# A nanobody against a phage head-tail adapter protein

The target, a head-tail adapter protein from a phage of Bacillales: MNEEFPHHVEFQIVGKVPDGGGGYKEDWVTVLDFNGFLDTPNSQELFQAQQLNYTLDRNLFYPYRTDVKEQMRCLFRYDSTVETYELVSKPQDQGGQRETMKLMLKLVPNG

The starting nanobody: QVQLQESGGGLEQAGDSLRLSCAASGLTSSVYAMGWFRQAPGKEREFVAYIPVYIGTAYYTNSVKGRFTISRDNAKNTVYLQMNSLKPEDTAVYYCARSAEILVSVDAEDYTYWGQGTQVTVSS

Predicted structure:
């Protein structure tokens, strides 16, 4: 059990896939999965987001990696619940030390 | 550099089964989705099947769904295509393909790395 990163997340990109009827469609396709830590933004972060007129619902922290891209979306599955998040900005290397990434997320309403 | 090597092609009768393999060699900075395409004489290369390397649902073109199964062995960097209930229209050169960047597509033009192809011939 990894207590630092207890939350399993998936990352998806839009891709061109078969539609089941002989044609093709764009759809979200899972391309990464790993464990991270979904955390609630602190009061200062929420106030700053309000002042700059963007939505911030969660911060995701995860071990250093460079393959999470701004055009992806993030899924968090817990028990029977699926939460879908879009990325507010590029993932950030906290302190530039190549140890922990921070990613700001906005919850997408169901569907 | 990244190289892809298909194997397992051959001559089969309609209704038979065949398993293709695609081994990847040459380390890259990223490992992304791999797929199979095929090209019959005089036709354009068409999408057959795709599976994400990390996780994900396999995708198939309609004409092979239920008959072909794509699978992978990440420890060997190898992708397989199990072809059951073969039909003469499955006759083609089968190519393994991989992109240089993270993307998913059924369009051959979006894939960077290709194997040399392996011939599958199905007689009636």
């Amino acid at each position: 059990m990894n207590e630092e990163f207890p939350h399993h997340v998936e990352f998806q990109i839009v891709g061109k896939v078969p539609d089941g009827g002989g044609g093709y469609k764009e759809d979200w396709v899972t391309v990464l999965d790993f464990n991270g830590f979904l955390d609630t933004p602190n009061s200062q972060e929420l106030f700053q987001a309000q002042q700059l007129n963007y939505t911030l619902d969660r911060n995701l922290f995860y071990p250093y990696r460079t393959d999470v891209k701004e055009q992806m979306r993030c899924l968090f599955r817990y028990d029977s619940t699926v939460e879908t998040y879009e990325l507010v900005s590029k993932p950030q290397d906290q302190g530039g030390q190549r140890e922990t990434m921070k990613l700001m997320l906005k919850l997408v309403p169901n569907g | 550099q990244v190289q892809l090597q298909e194997s397992g092609g051959g001559l089969e009768q309609a209704g038979d089964s065949l398993r293709l393999s695609c081994a990847a060699s040459g380390l890259t900075s990223s490992v992304y989705a791999m797929g199979w395409f095929r090209q019959a004489p005089g036709k354009e290369r068409e999408f057959v099947a795709y599976i994400p390397v990390y996780i994900g649902t396999a995708y198939y073109t309609n004409s092979v769904k239920g008959r072909f199964t794509i699978s992978r062995d990440n420890a060997k960097n190898t992708v397989y295509l199990q072809m059951n209930s073969l039909k003469p229209e499955d006759t083609a050169v089968y190519y393994c393909a991989r992109s240089a960047e993270i993307l998913v597509s059924v369009d051959a033009e979006d894939y960077t790395y290709w194997g040399q192809g392996t011939q599958v011939t199905v007689s009636s």

The site lay on the target's strands at I13–P18 and V29–D33, along with Y24 and the region around D67 and M72. The nanobody met it mainly through its CDR2 and CDR3 loops. Residues are numbered sequentially along each chain, without an antibody numbering scheme.

All structures and binding outcomes here were computed, and none came from an experiment. Each variant was built on and compared with the best design so far, called the template.

## CDR3 and its neighbours along the K16 strand

Relative to the template, V106T made the predicted interaction weaker. The binder's V106, in CDR3, hydrogen-bonded backbone to backbone with target K16 and packed against K16, V17, P18 and Y24. Threonine kept everything but the packing on K16. The two side chains are nearly the same shape, so the polar hydroxyl probably suited this nonpolar spot less well.

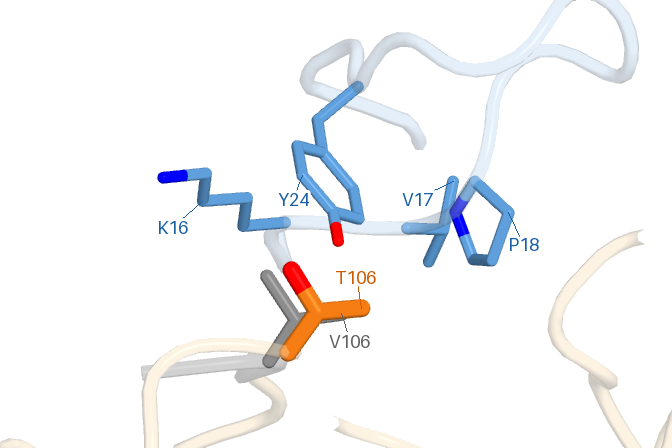
V106T beside target K16, V17, P18 and Y24, with the old side chain gray, the new one orange and target residues blue. Here and below, any dashes link polar atoms that lie close in one sampled model; the discussion ignores those that don't recur across predictions.

Y59V+V104N greatly weakened the modelled association. In the template, CDR2's Y59 rested on target V17 and P18, while CDR3's V104 touched I13, G15 and V29 and made a backbone hydrogen bond with K16. The variant could not be placed reliably. A polar asparagine may have suited that greasy patch poorly, but the mutations were not separated.

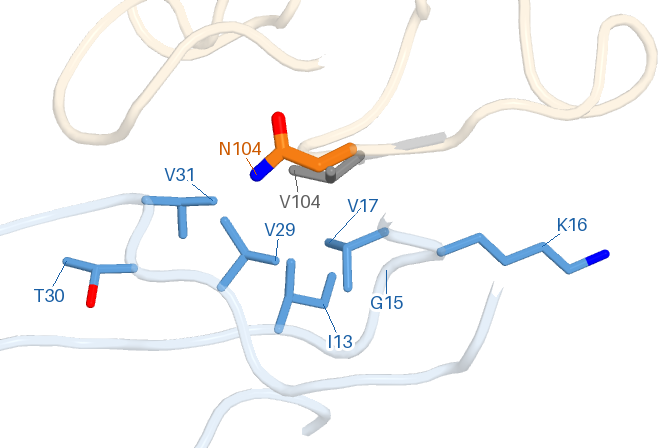
V104N with target I13, G15–V17 and V29–V31.

With Y54M, predicted binding came out about equal to the template's. The CDR2 tyrosine had lain against target V31 and L32, whereas methionine made no lasting contact. That packing apparently contributed little.

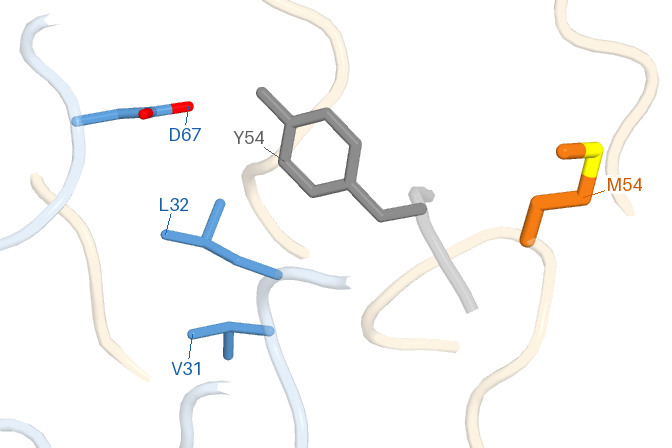
Y54M near target V31, L32 and D67.

Y32L was also predicted to leave binding essentially unchanged. This CDR1 tyrosine only grazed target D67, and leucine did not settle against the target, so there was probably little to lose in this pose.

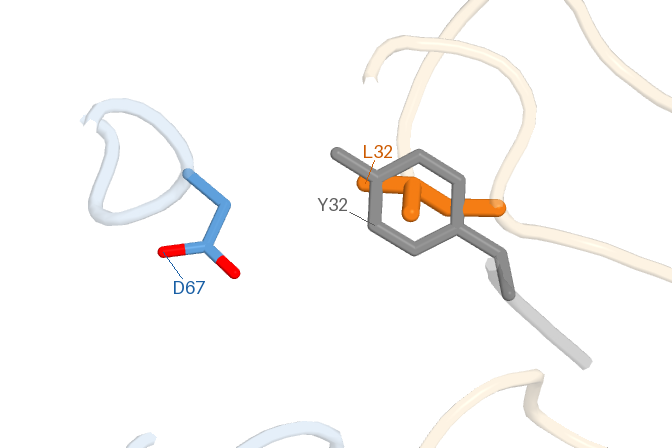
Y32L near target D67.

Swapping in L103I+V106E was expected to give a much weaker binder. CDR3's L103 had merely brushed target I13, but the glutamate put a charge where V106 had packed on V17, P18 and Y24. No dependable pose emerged. Glutamate was the likelier culprit, though this pair alone could not show it.

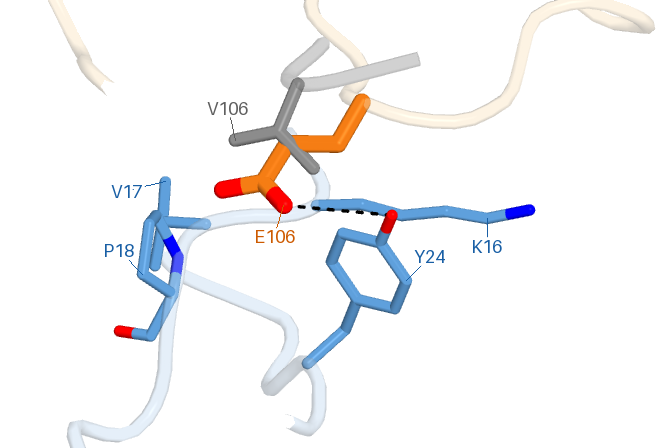
V106E among target K16, V17, P18 and Y24.

Checked in silico, V106F looked like a large downgrade. Phenylalanine is nonpolar like valine, yet the complex no longer had a well-defined arrangement. The ring was probably too bulky to sit against target V17, P18 and Y24 while the backbone stayed paired with K16.

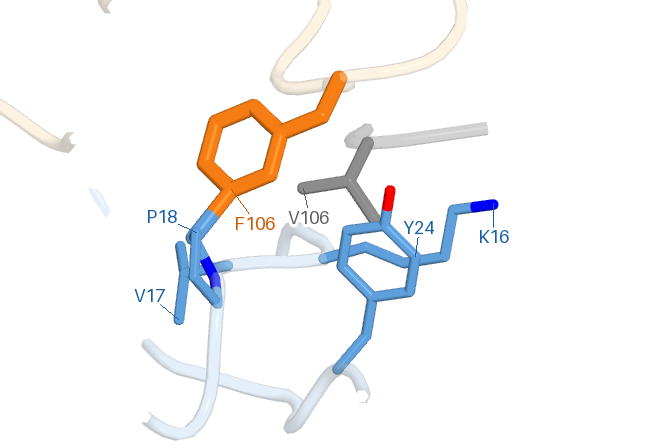
V106F among target K16, V17, P18 and Y24.

Y59M+S105W made the computed interaction far weaker. It replaced the binder's ring on target V17 and P18 with a flexible chain, and put a large indole where CDR3's S105 had only skimmed K16. With an uncertain pose and two mutations, the cause remained open.

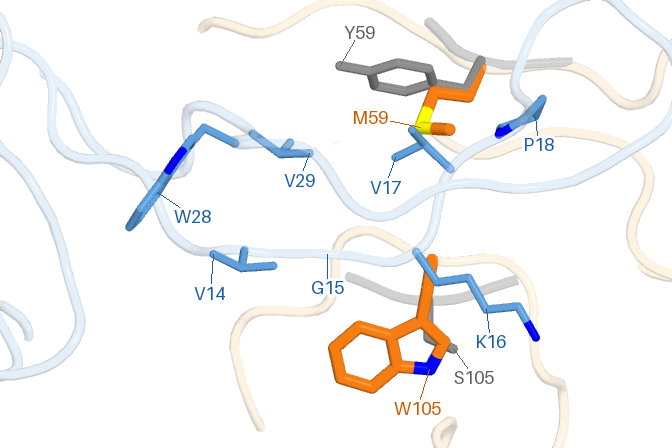
Y59M+S105W laid onto the template's pose, with target V14–P18, W28 and V29.

Y50W+V106M weakened the predicted association. CDR2's Y50 had no persistent target contact, while V106 sat closely against the K16 strand. Both side chains grew, and no trustworthy pose resulted. Crowding was plausible, but could not be assigned to either mutation.

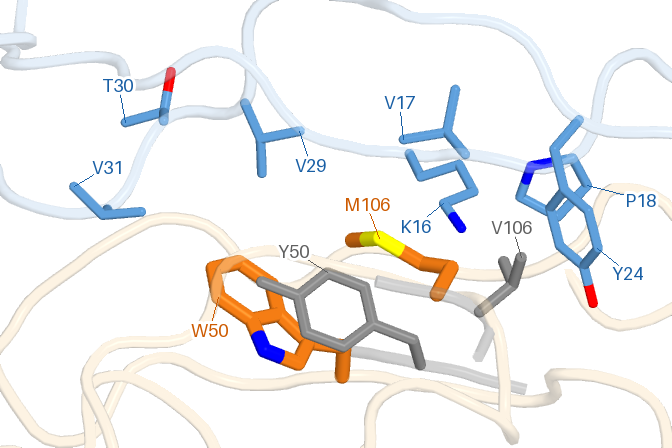
Y50W+V106M with target K16–P18, Y24 and V29–V31.

With V106E alone, modelled binding came out far weaker than the template's, again without a reliable pose. Glutamate was thus sufficient for a loss like that of the earlier pair. Although target K16 offered a positive charge nearby, the position appeared to need a compact nonpolar side chain.

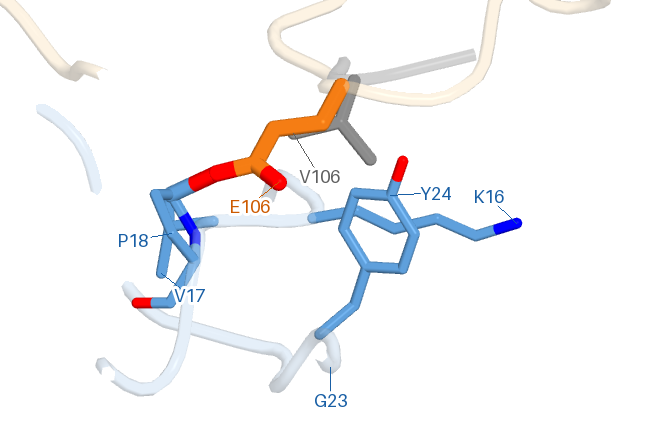
V106E with target K16–P18, G23 and Y24.

## The contacts around P18 and Y24, and the V31 patch

Y59I was predicted to give a better binder, and it became the template. Isoleucine gave up the tyrosine's contact with target V17 but kept P18. Elsewhere, the binder's I55 gained packing on target V31 and L32, and its D110 formed a salt bridge with K16. The smaller side chain may have let the nanobody seat itself better, a benefit that would show up away from the mutation.

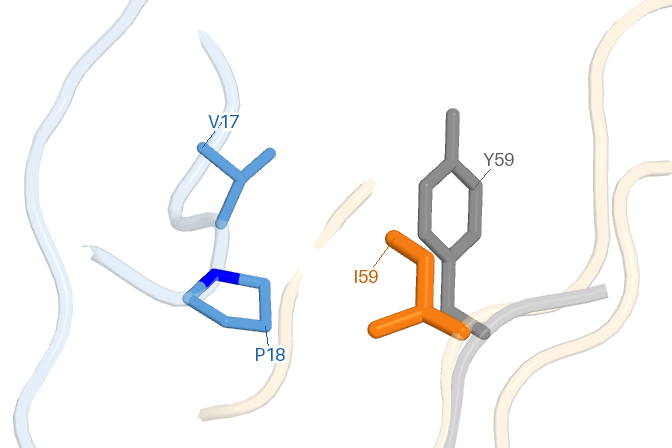
Y59I beside target V17 and P18, with the old binder laid onto the new pose.

Introducing Y32D+I102K was expected to leave a far weaker binder. Y32 had no stable contact in this template, but CDR3's I102 packed on target V31, D67 and M72. The variant had no convincing pose. Burying lysine against a largely nonpolar patch could have been costly, as could an aspartate near target D67.

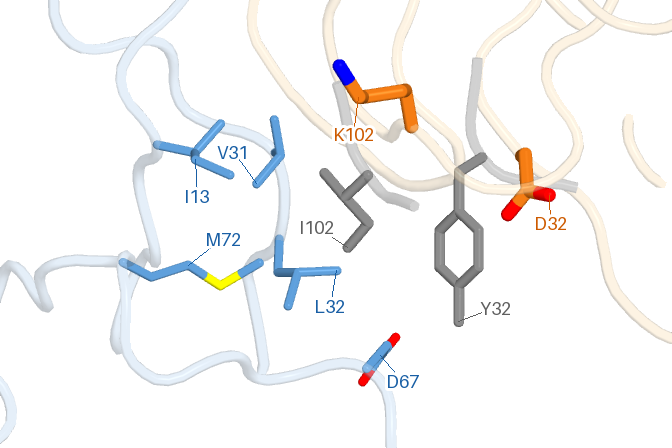
Y32D+I102K with target I13, V31, L32, D67 and M72.

In silico, D107V looked like an upgrade, and it was carried forward. The CDR3 aspartate had packed on target K16 and formed a salt bridge with it. Valine lost the bridge but packed on both K16 and Y24. The binder's V104 gained contact with G15 and D110 with K16, while I55 lost T30 and V106 lost Y24. Because D110 already paired with the lysine, a second acid may have been dispensable.

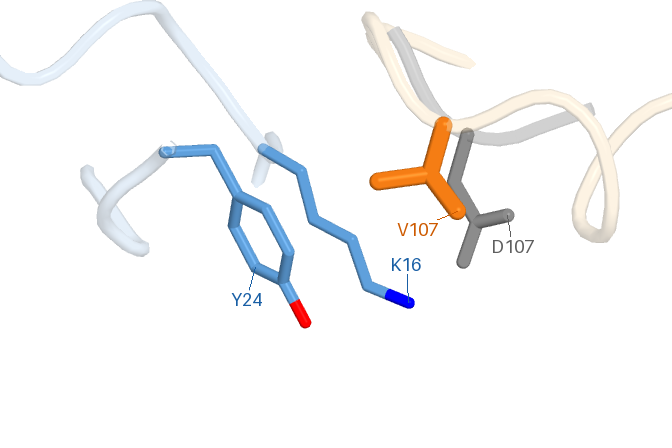
D107V beside target K16 and Y24.

## CDR2 and CDR3 on the two strands

I55L+L103Y made the predicted interaction far weaker. The binder's I55 had lain across target V31, L32 and D33, while L103 hardly reached I13. The pose became unreliable, leaving it unclear whether leucine's different branching or tyrosine's bulk was responsible.

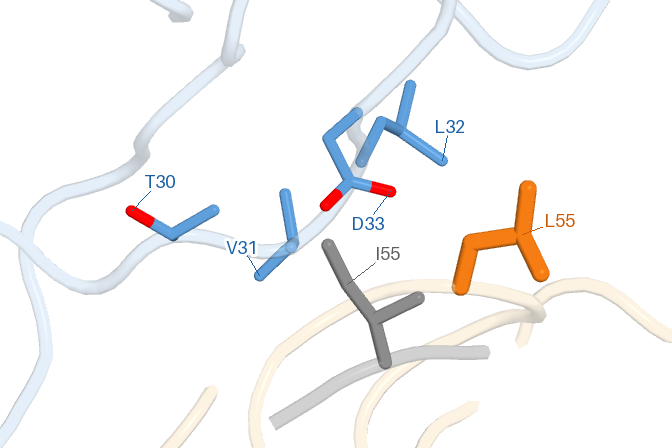
I55L with target T30–D33.

Y54R+I55N weakened the computed association. Like the tyrosine, arginine packed on target L32, and it turned the contact with D67 into a salt bridge, but it also approached the like-charged R65. Asparagine only brushed V31, L32 and D33, where isoleucine had packed. The binder's V106 gained packing on K16 as D110 lost it. Repulsion and lost nonpolar contact may together have outweighed the new bridge.

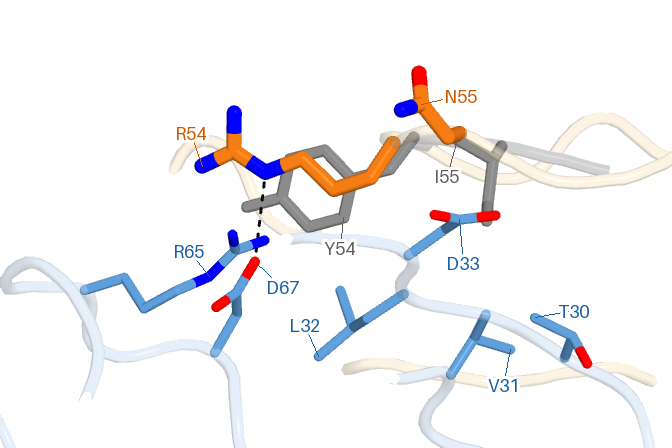
Y54R+I55N with target T30–D33, R65 and D67.

With S105W alone, predicted binding came out far weaker than the template's, and the pose was uncertain. Serine had barely reached target K16, but it sat between V104 and V106, both backbone-bonded to that residue. Tryptophan probably disturbed this pairing, which could also explain the result for Y59M+S105W.

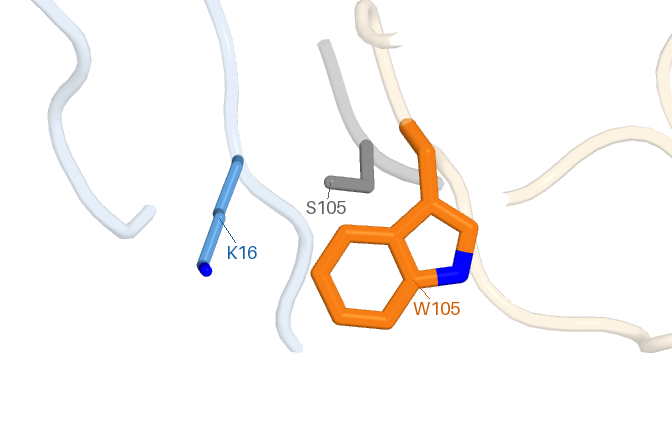
S105W beside target K16.

## The edge from T66 to M72 and the CDR3 contacts

P52L+Y54G was predicted to give a better binder, and it became the template. In CDR2, proline had made no sustained contact, and leucine lightly touched target V29, T30 and V31. Glycine gave up the tyrosine's packing on L32 and D67 and just grazed V31. Meanwhile, CDR1's S29 gained packing and hydrogen bonds with target T66, while I55 lost D33 and I102 lost V31 and M72. A reshaped CDR2 may have let CDR1 close in, though neither mutation could be credited alone.

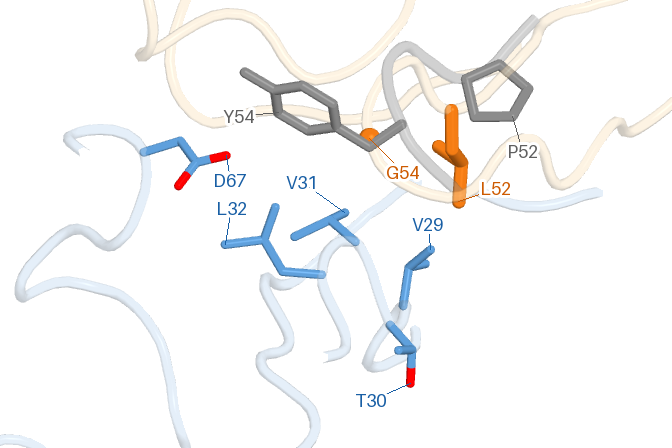
P52L+Y54G with target V29–L32 and D67.

Swapping in I102T was expected to leave a weaker binder. The binder's I102 by then packed on target K69 and Q71. Threonine replaced that packing with a hydrogen bond to Q71, while the binder's S29 lost its hydrogen bond to K69 and S105 gained packing on K16. The new polar contact apparently did not repay what was lost.

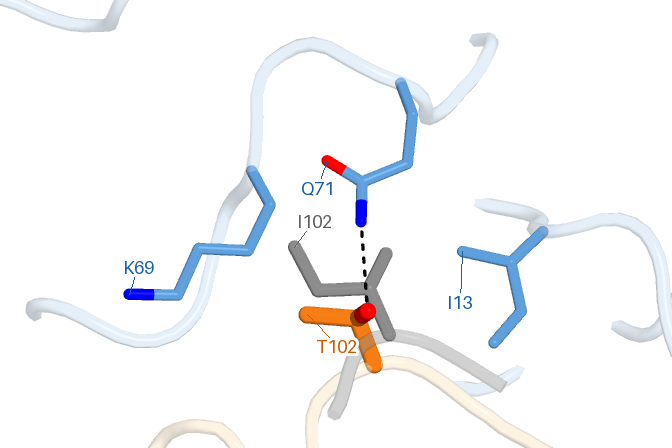
I102T with target I13, K69 and Q71.

Checked in silico, the reversion V107D looked like a wash. Aspartate restored its salt bridge with target K16 and lost Y24. The binder's framework F47 picked up Y24 and Y50 hydrogen-bonded to the K16 backbone, but V106 lost its backbone bond and its packing on V17 and P18. These changes seemed to cancel, so valine's earlier advantage depended on the template. Valine stayed.

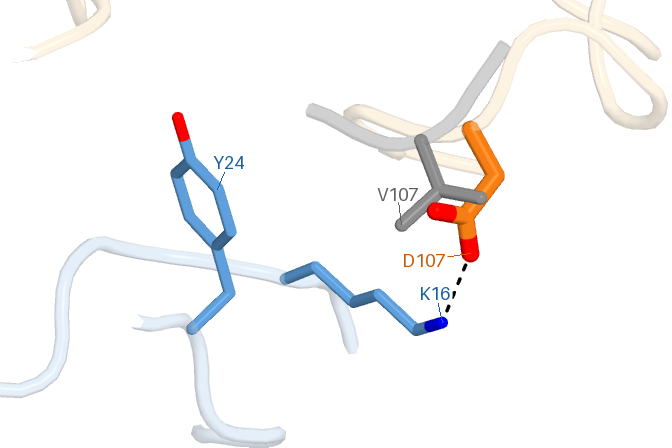
V107D beside target K16 and Y24.

L103S made the predicted interaction neither stronger nor weaker, and was not kept. The binder's leucine had only skimmed target I13 and V14, and serine still skimmed I13. The binder's Y32 lost its packing on I13 at no evident cost. The side chain at 103 seemed peripheral.

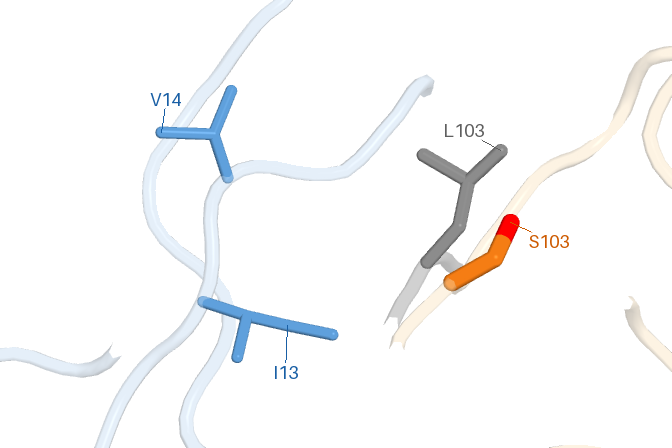
L103S near target I13 and V14.

## The whole interface

The best design carried P52L+Y54G+Y59I+D107V, had a confidently modelled interface and was predicted to bind far better than the starting nanobody.

Its sequence: QVQLQESGGGLEQAGDSLRLSCAASGLTSSVYAMGWFRQAPGKEREFVAYILVGIGTAIYTNSVKGRFTISRDNAKNTVYLQMNSLKPEDTAVYYCARSAEILVSVVAEDYTYWGQGTQVTVSS

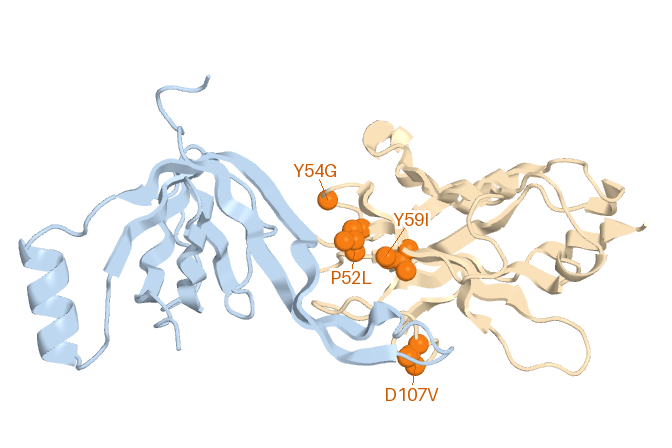
The final complex, with the target pale blue, the binder pale orange and side chains that differ from the start as orange spheres.

The predictions favored a CDR3 whose V104 and V106 paired backbone to backbone with target K16. Position 106 needed a compact nonpolar side chain against V17 and P18, and valine beat threonine, phenylalanine and glutamate. The binder's D110 supplied a salt bridge to K16, leaving 107 able to take valine or aspartate in the final setting.

Around that core, the predictions favored isoleucine at binder position 59 on target P18, and at 102 on K69 and Q71. I55 covered target T30–L32, though it was never mutated alone, and L52 with G54 was favored as a pair. In CDR1, S29 and S30 made hydrogen bonds to the T66–K69 stretch, and Y32 packed on target I13, V31, D67 and M72.

They argued against great bulk at binder position 105, against bulk, polarity or charge at 106, and against trading close nonpolar packing for an isolated polar contact at 102.